# Designing a minibinder against a Heterotrichida CID domain-containing protein

A tyrosine on one of the target's helices offers a binder both an aromatic face to lean on and a hydroxyl for hydrogen bonding. It belongs to a helical site, rich in leucines and glutamates, on a CID domain-containing protein from Heterotrichida. The binder has 64 residues, arranged as two helices joined by a loop.

Target sequence: MEAAEVEFLDSLRGLSTAKDKIFEISNLMLSHQATHAKQIVSLWLKEFQSLKEEKKKLAMLFVMNDAIMKCSRDSRGDEYLKEFPNIMSEIIQLLIDFKSEYLLEELRKIVMVWEKPGALIYVSQYTTQLKSDIQDAINAVQDDRTGASVIQEFEITKKLSALENKHEANLEMAKRVEGLTEKIHAFKRSEILALIEDYKEKCEEELIERSGILLELGELLEKEYAIYCGFNERIEEFKRS

Starting binder: NEAEKLYKKAKSKIKAIKAKYKLSENANNPEYLKKVIKKVLKVVKKFRKEVRKVIKKELKKALS

Co-folded model of the target and the binder:
Amino acid sequence: MEAAEVEFLDSLRGLSTAKDKIFEISNLMLSHQATHAKQIVSLWLKEFQSLKEEKKKLAMLFVMNDAIMKCSRDSRGDEYLKEFPNIMSEIIQLLIDFKSEYLLEELRKIVMVWEKPGALIYVSQYTTQLKSDIQDAINAVQDDRTGASVIQEFEITKKLSALENKHEANLEMAKRVEGLTEKIHAFKRSEILALIEDYKEKCEEELIERSGILLELGELLEKEYAIYCGFNERIEEFKRS
Amino acid sequence: NEAEKLYKKAKSKIKAIKAKYKLSENANNPEYLKKVIKKVLKVVKKFRKEVRKVIKKELKKALS
């Protein structure tokens, strides 16, 4: 791995949404643009994928935006203006997979900044397509939340089937325990006690599973109402614009 | 508002279904739990359908 690539990865150790940290990282990217832009964008994407924290992913989006804006306004090269568009569909897909409506909305806001006069060497067709792609991604994440409610309904049904099977097995075990306790011999006492303990454990598991299903039933309506509240908030934002 | 009224109505129905289940002599029977699950799912699905209509009406007003 080349020194420029190591330096970029090291700069990400202090990654945060703090403005001075964003500028530090983006300026480092620009200092290596002429020789390493493609490799740095590849490392940026790899790190973006691996980060699990939403706030850290947001910081990476801000680093990208600042590098692009400086290329556009300062005539400090144009390699990032070429390389980042090449990976934009992958960025969007990673945010869909991460299931973050918030980060997709932040990306959409960034693209809207690129459309402003003097902000990016203008490619209205490029930004128009990006806005459409980001909106499609937002819709897919919202539909997946609806799908997640349906999936939870299906998973509850699967848990019920498993509970029915466990209940039947526990009834058969209870019959074995009752039969063995009627014919207790010293030789078999430890085996009978072990069977009773196993039966108690299985019954406790059944109770826990039943209680879990009841809890999940209580959550279904809350999930549906949360989906409505999210849609209503978007409608209210539209009314204010 | 209409959506909040629908939510409270559905929530009350689910609470009543769960309370009736807890008082049932059949509470440990998975077949009875299956019936309870079906009743709750029916309430949730009805709420989903009704609230989607409310969203569509509000969006139409906002666009007009």

All structures and binding outcomes here are in silico predictions rather than measurements.

The tyrosine is the target's Y228. In the starting complex, the binder's A3, V51 and I55 rest against it, while the rest of the interface stretches from target H167 and R210 at one end to F238 at the other. Each step edits the binder and compares the result with the parent sequence, the best design up to that point.

## 1. E4R/A27G/E31S

Variant E4R/A27G/E31S leads to a predicted loss of affinity. In the parent, E4 on helix 1 only grazes target Y225, A27 in the loop only grazes target R210, and E31 on helix 2 sits near the like charge of target E164.

The variant has no reliable pose, so its contacts cannot explain the loss. Glycine may loosen the loop, but that is an inference. The starting design remains the parent.

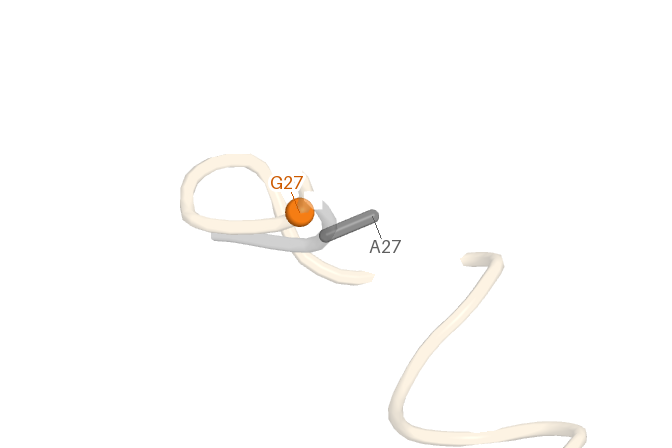
The binder's A27G edit, old side chain in gray and new in orange, with no target residue (blue in these close-ups) near enough to draw. Throughout, dashed lines are the polar contacts of just the one model drawn; a bond that most other predictions lack is treated as absent in the text.

## 2. Y7F/I14W/E31K

For Y7F/I14W/E31K, predicted affinity declines from that of the parent sequence. On helix 1, the parent's Y7 lies against target L221, E222 and Y225 and hydrogen bonds to E222, while I14 also touches L221.

Phenylalanine lacks the hydroxyl for that bond, and tryptophan may be too bulky at 14. Either could outweigh any benefit of placing K31 near target E164, but the model cannot place this variant with confidence. The edits are dropped.

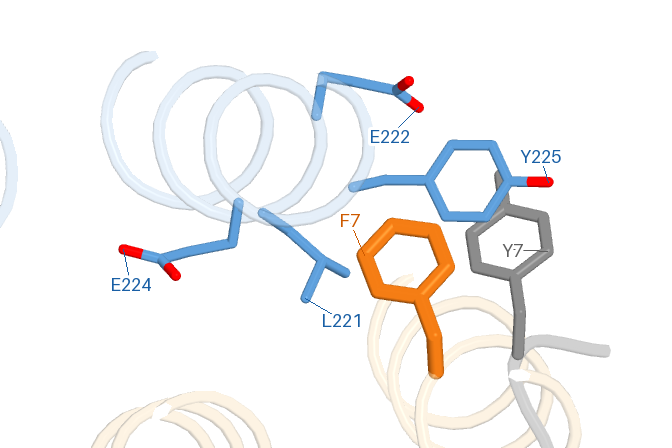
Y7F beside target L221, E222, E224 and Y225.

## 3. K22F/K34R/L63F

The binder bearing K22F/K34R/L63F is predicted to stick to the target better than the parent sequence. K22 has no steady partner, whereas F22 adds a nonpolar contact with target L214. R34 keeps the lysine's contact with target L160 and also forms a salt bridge to E164. Near the end of helix 2, L63 touches target F238, but F63 lies against S89, I92, L130 and D133 instead.

Any of these changes could contribute. All three are carried forward.

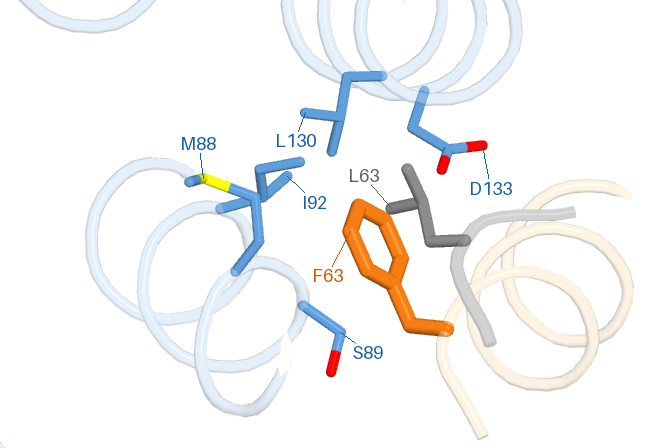
L63F with target M88, S89, I92, L130 and D133, the old binder overlaid on the new pose.

## 4. E4M/F47H/I55V

The predicted affinity conferred by E4M/F47H/I55V trails far behind that of the parent sequence. E4 is peripheral, but F47, midway along helix 2, nestles against target L221, E224 and Y225, and I55 covers target Y228 and F231.

Histidine is more polar than phenylalanine and valine is shorter than isoleucine, so both may weaken nonpolar packing. No dependable pose emerges to check this, and the parent stays.

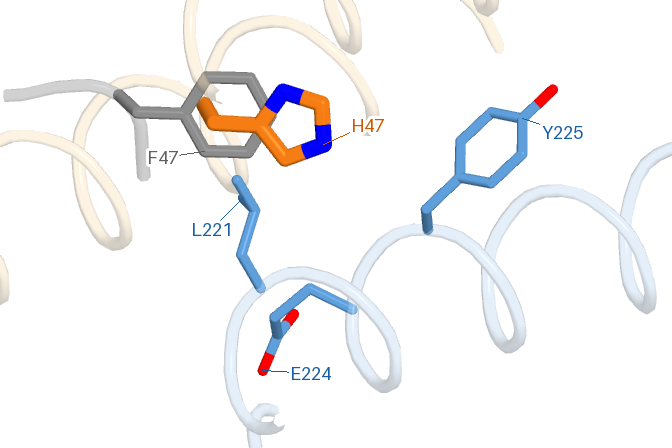
F47H beside target L221, E224 and Y225.

## 5. L41I/K45R/E58K

The L41I/K45R/E58K variant is predicted to bind the target better. Two of these helix 2 edits preserve existing contacts: I41 still touches target E153, and R45 keeps the salt bridge to it. E58 has no stable contact in the parent, while K58 hydrogen bonds to target Y228 and N232 and lies along I235. Elsewhere, the binder's F63 lets go of target S89 and D133.

The new contacts make K58 a plausible contributor, though it is not tested alone. This variant becomes the parent.

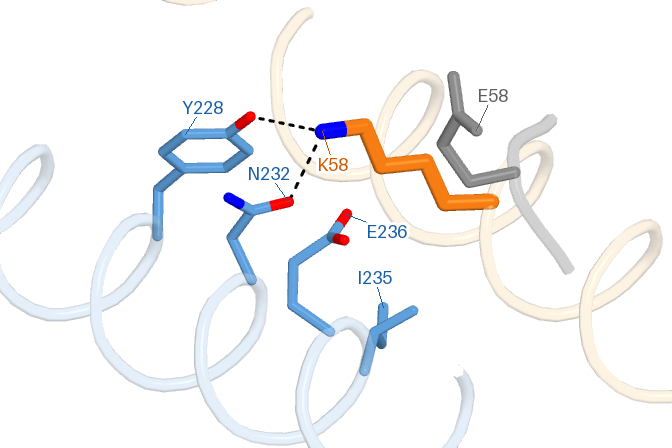
E58K with target Y228, N232, I235 and E236, the old binder overlaid on the new pose.

## 6. V40M/F47W

Variant V40M/F47W brings a large predicted loss of affinity. The parent's V40 meets target L217, and F47 sits against target L221, E224 and Y225.

Both replacements are hydrophobic but larger, which suggests that the middle of the interface has little spare room. The variant's pose is too uncertain to show a clash, and neither edit is kept.

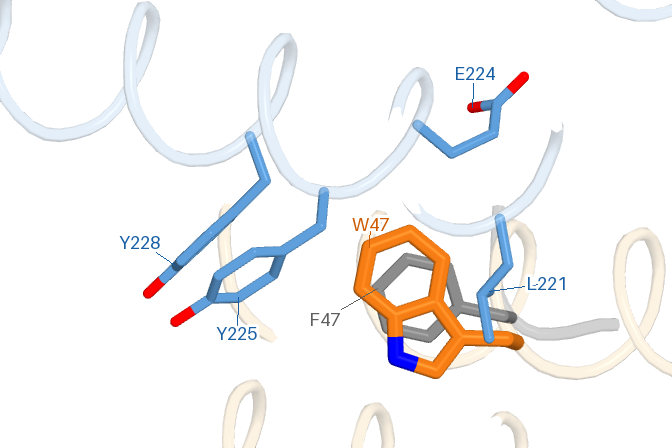
F47W beside target L221, E224, Y225 and Y228.

## 7. A3Q/R45W/A62H

With A3Q/R45W/A62H, predicted affinity falls below that of the parent sequence. A3 packs against target Y228, whereas Q3 only brushes Y225, Y228 and N232. W45 touches target A140 and E153 and hydrogen bonds to E153, but cannot replace the arginine's salt bridge. H62 reaches target K239, where A62 merely skims I235.

The binder's R52 gains a hydrogen bond to the backbone of target D143, while K58 loses its bond to target Y228. The new contacts apparently do not repay the lost charge pair and looser hold on Y228. The parent is unchanged.

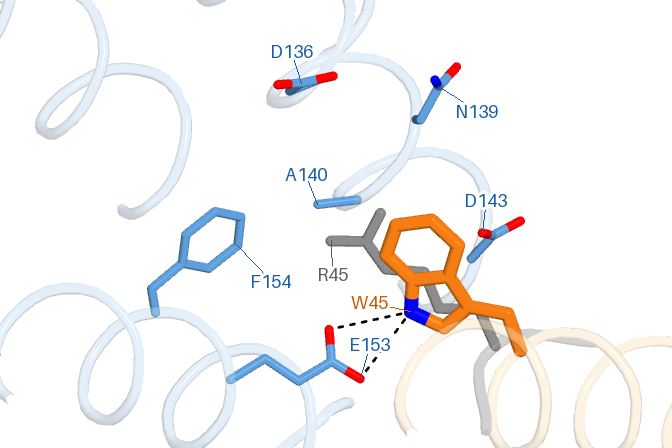
R45W among target D136, N139, A140, D143, E153 and F154.

## 8. I14M/P30D/F47L

The binder bearing I14M/P30D/F47L is expected to stick to the target far worse than the parent sequence. The pose shifts, and M14 meets target L214 and L217 instead of L221. P30 touches target E164 and H167. D30 keeps H167 and forms a salt bridge to R210, but sits near the negative E206. L47 holds target E224 and Y225 but loses L221.

The binder's K11 also leaves target L221, F22 leaves L214, and L33 leaves L160. New contacts, including a salt bridge from K11 to target E222, seem a poor exchange for this leucine packing. The edits are discarded.

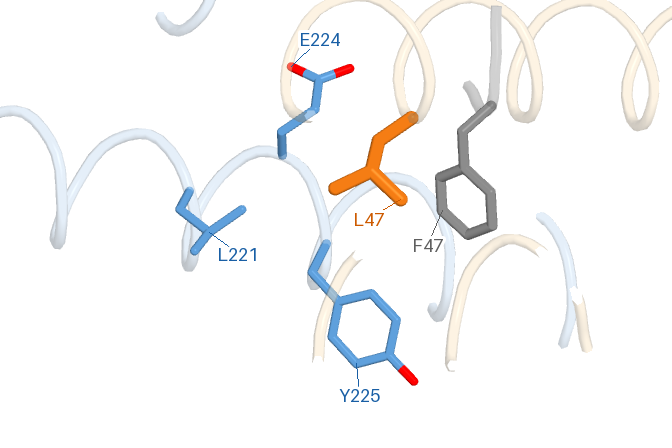
F47L beside target L221, E224 and Y225.

## 9. Y21L/L59N

The modelled affinity conferred by Y21L/L59N trails that of the parent sequence. L21 touches target L214, as Y21 does, but N59 largely gives up the leucine's contact with target I235. The backbone of the binder's A27 gains a hydrogen bond to target R210.

A polar amide is a poor match for isoleucine, which may explain the decline, although the smaller side chain at 21 could also matter. The parent stays.

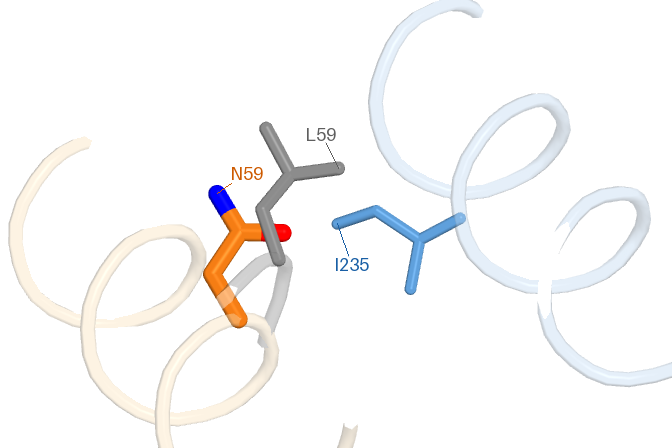
L59N beside target I235.

## 10. A3S/Y7A

The A3S/Y7A variant is predicted to bind the target worse. S3 keeps the contact with target Y228 and adds a hydrogen bond to it. A7 touches only target Y225, giving up the tyrosine's packing against L221 and E222 and its hydrogen bond to E222.

Although the binder's K11 picks up a salt bridge to target E222, removing the ring is the likelier source of the loss. Neither edit is kept.

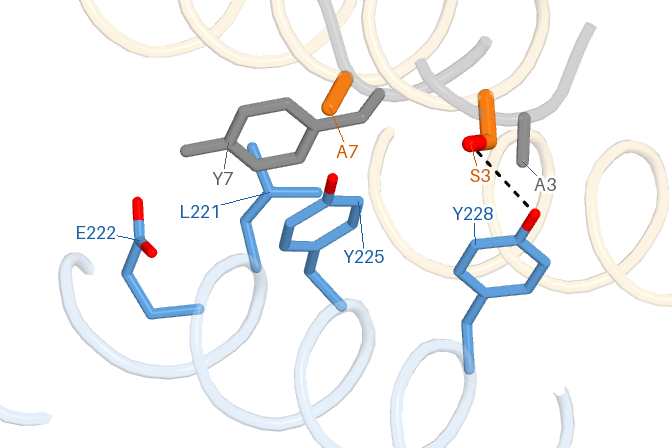
Y7A and A3S with target L221, E222, Y225 and Y228.

## 11. I55E

Variant I55E yields a predicted gain in affinity. I55 packs against target Y228, F231, N232 and I235. E55 keeps Y228 and F231 and adds a salt bridge to target R145. Nearby, the binder's V54 comes onto target Y228, while K58 loses its hydrogen bond to that residue.

This edit comes alone, so the gain belongs to it. Glutamate probably suits the spot because its methylene groups can lie against the rings while its carboxylate reaches the arginine. E55 joins the parent sequence.

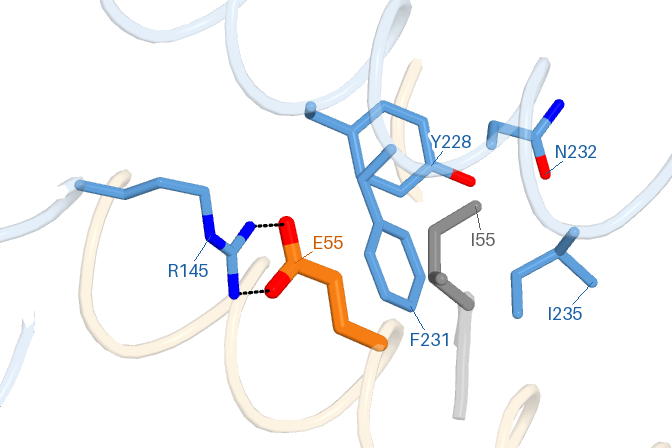
I55E among target R145, Y228, F231, N232 and I235.

## 12. K18M/I37A

For K18M/I37A, predicted affinity improves on that of the parent sequence. On helix 1, K18 hardly reaches target G218, whereas M18 settles against L214. On helix 2, I37 touches target I156, L160 and L217, and A37 keeps only L217.

Around it, the binder's P30 gains target L163, L33 gains I213, and R34 hydrogen bonds to S161. The smaller residue may let this end of the helix seat more closely, but the methionine could equally account for the gain. Both edits are carried forward.

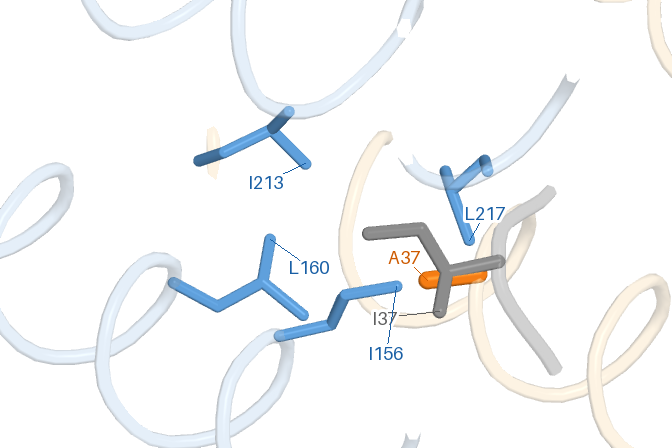
I37A with target I156, L160, I213 and L217.

## 13. N28G/K58L

The binder bearing N28G/K58L is predicted to stick to the target about as well as the parent sequence. In the loop, N28 packs against and hydrogen bonds to target R210, while G28 only skims H167, E206 and R210. L58 trades the lysine's hydrogen bond to target N232 for packing against Y228 and F231, and the binder's V54 loses contact with Y228.

The changes may offset each other, or each may matter little. The parent is retained.

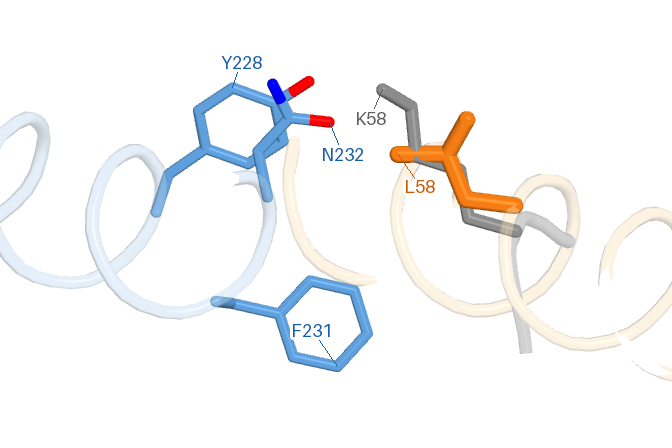
K58L beside target Y228, F231 and N232.

## 14. E55L

The predicted affinity conferred by E55L falls short of that of the parent sequence. L55 still covers target Y228 and F231 and adds N232, but the salt bridge to R145 is gone. The binder's K58 gains target I235, while R45 loses a salt bridge to D133 and L59 loses F231.

Leucine and isoleucine both rank below glutamate in direct comparisons, which suggests that the charge pair is worth more here than extra nonpolar surface. E55 stays.

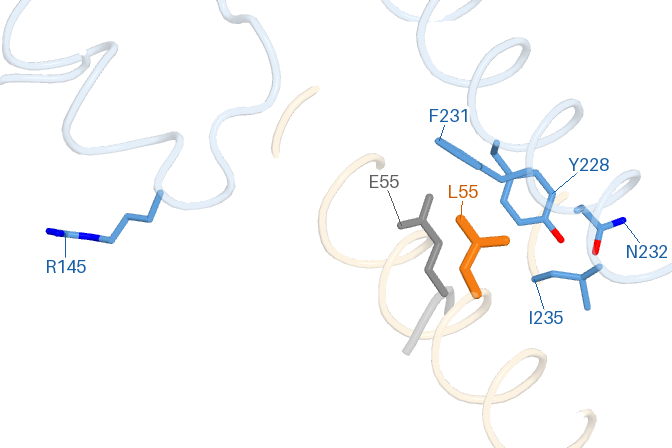
E55L among target R145, Y228, F231, N232 and I235.

## 15. A37L/E55D/L59N

The A37L/E55D/L59N variant is computed to bind the target worse. L37 keeps target L217 and adds I156. D55 touches and hydrogen bonds to target Y228, but loses R145 and F231. N59 has no steady contact, where L59 covers target F231 and I235. The binder's R48 gains target T146, and V54 leaves Y228.

Aspartate has the charge of glutamate but seems too short to reach the arginine. Its effect cannot be separated from those of the other two edits, and none is kept.

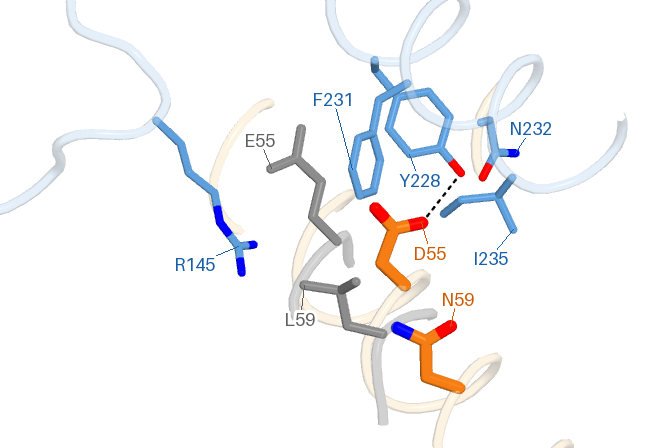
E55D and L59N with target R145, Y228, F231, N232 and I235.

## The best design

The best design comes from step 12 and carries K18M/K22F/K34R/I37A/L41I/K45R/I55E/E58K/L63F. It is predicted to bind far better than the starting design, with a confidently modelled interface. In this complex the binder's F63 rests on target F238, so its placement in step 3 does not persist.

Final binder: NEAEKLYKKAKSKIKAIMAKYFLSENANNPEYLRKVAKKVIKVVRKFRKEVRKVEKKKLKKAFS

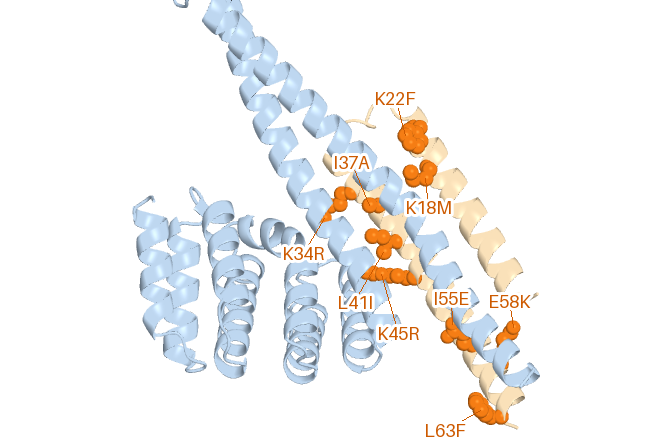
The whole final complex, with the target in pale blue, the binder in pale orange and the side chains that differ from the start as orange spheres.

## What the target wants

The predictions favor nonpolar cover along the target's L214, L217 and L221. The binder's M18, Y21, F22 and L33 gather around L214, the small A37 and V40 meet L217, and Y7, I14, V44 and F47 surround L221. Phenylalanine looks the safest choice at 47: every variant replacing it ranks far lower, though each also carries other edits. Tyrosine at 7 offers both a ring and a hydrogen bond to target E222, and leucine at 59 suits target F231 and I235.

Around this core, the predictions favor long, complementary charged side chains. The binder's R34 pairs with target E164, R45 with D133 and E153, and R48 with E153 and E224. The clearest single preference is for glutamate at binder position 55, lying across target Y228 and F231 and pairing with R145.

The same predictions argue against extra bulk at binder positions 40 and 47, a polar residue at 59, loss of the tyrosine at 7, and a shorter or uncharged side chain at 55. They also discourage trading established leucine packing for new polar contacts at the edge of the site.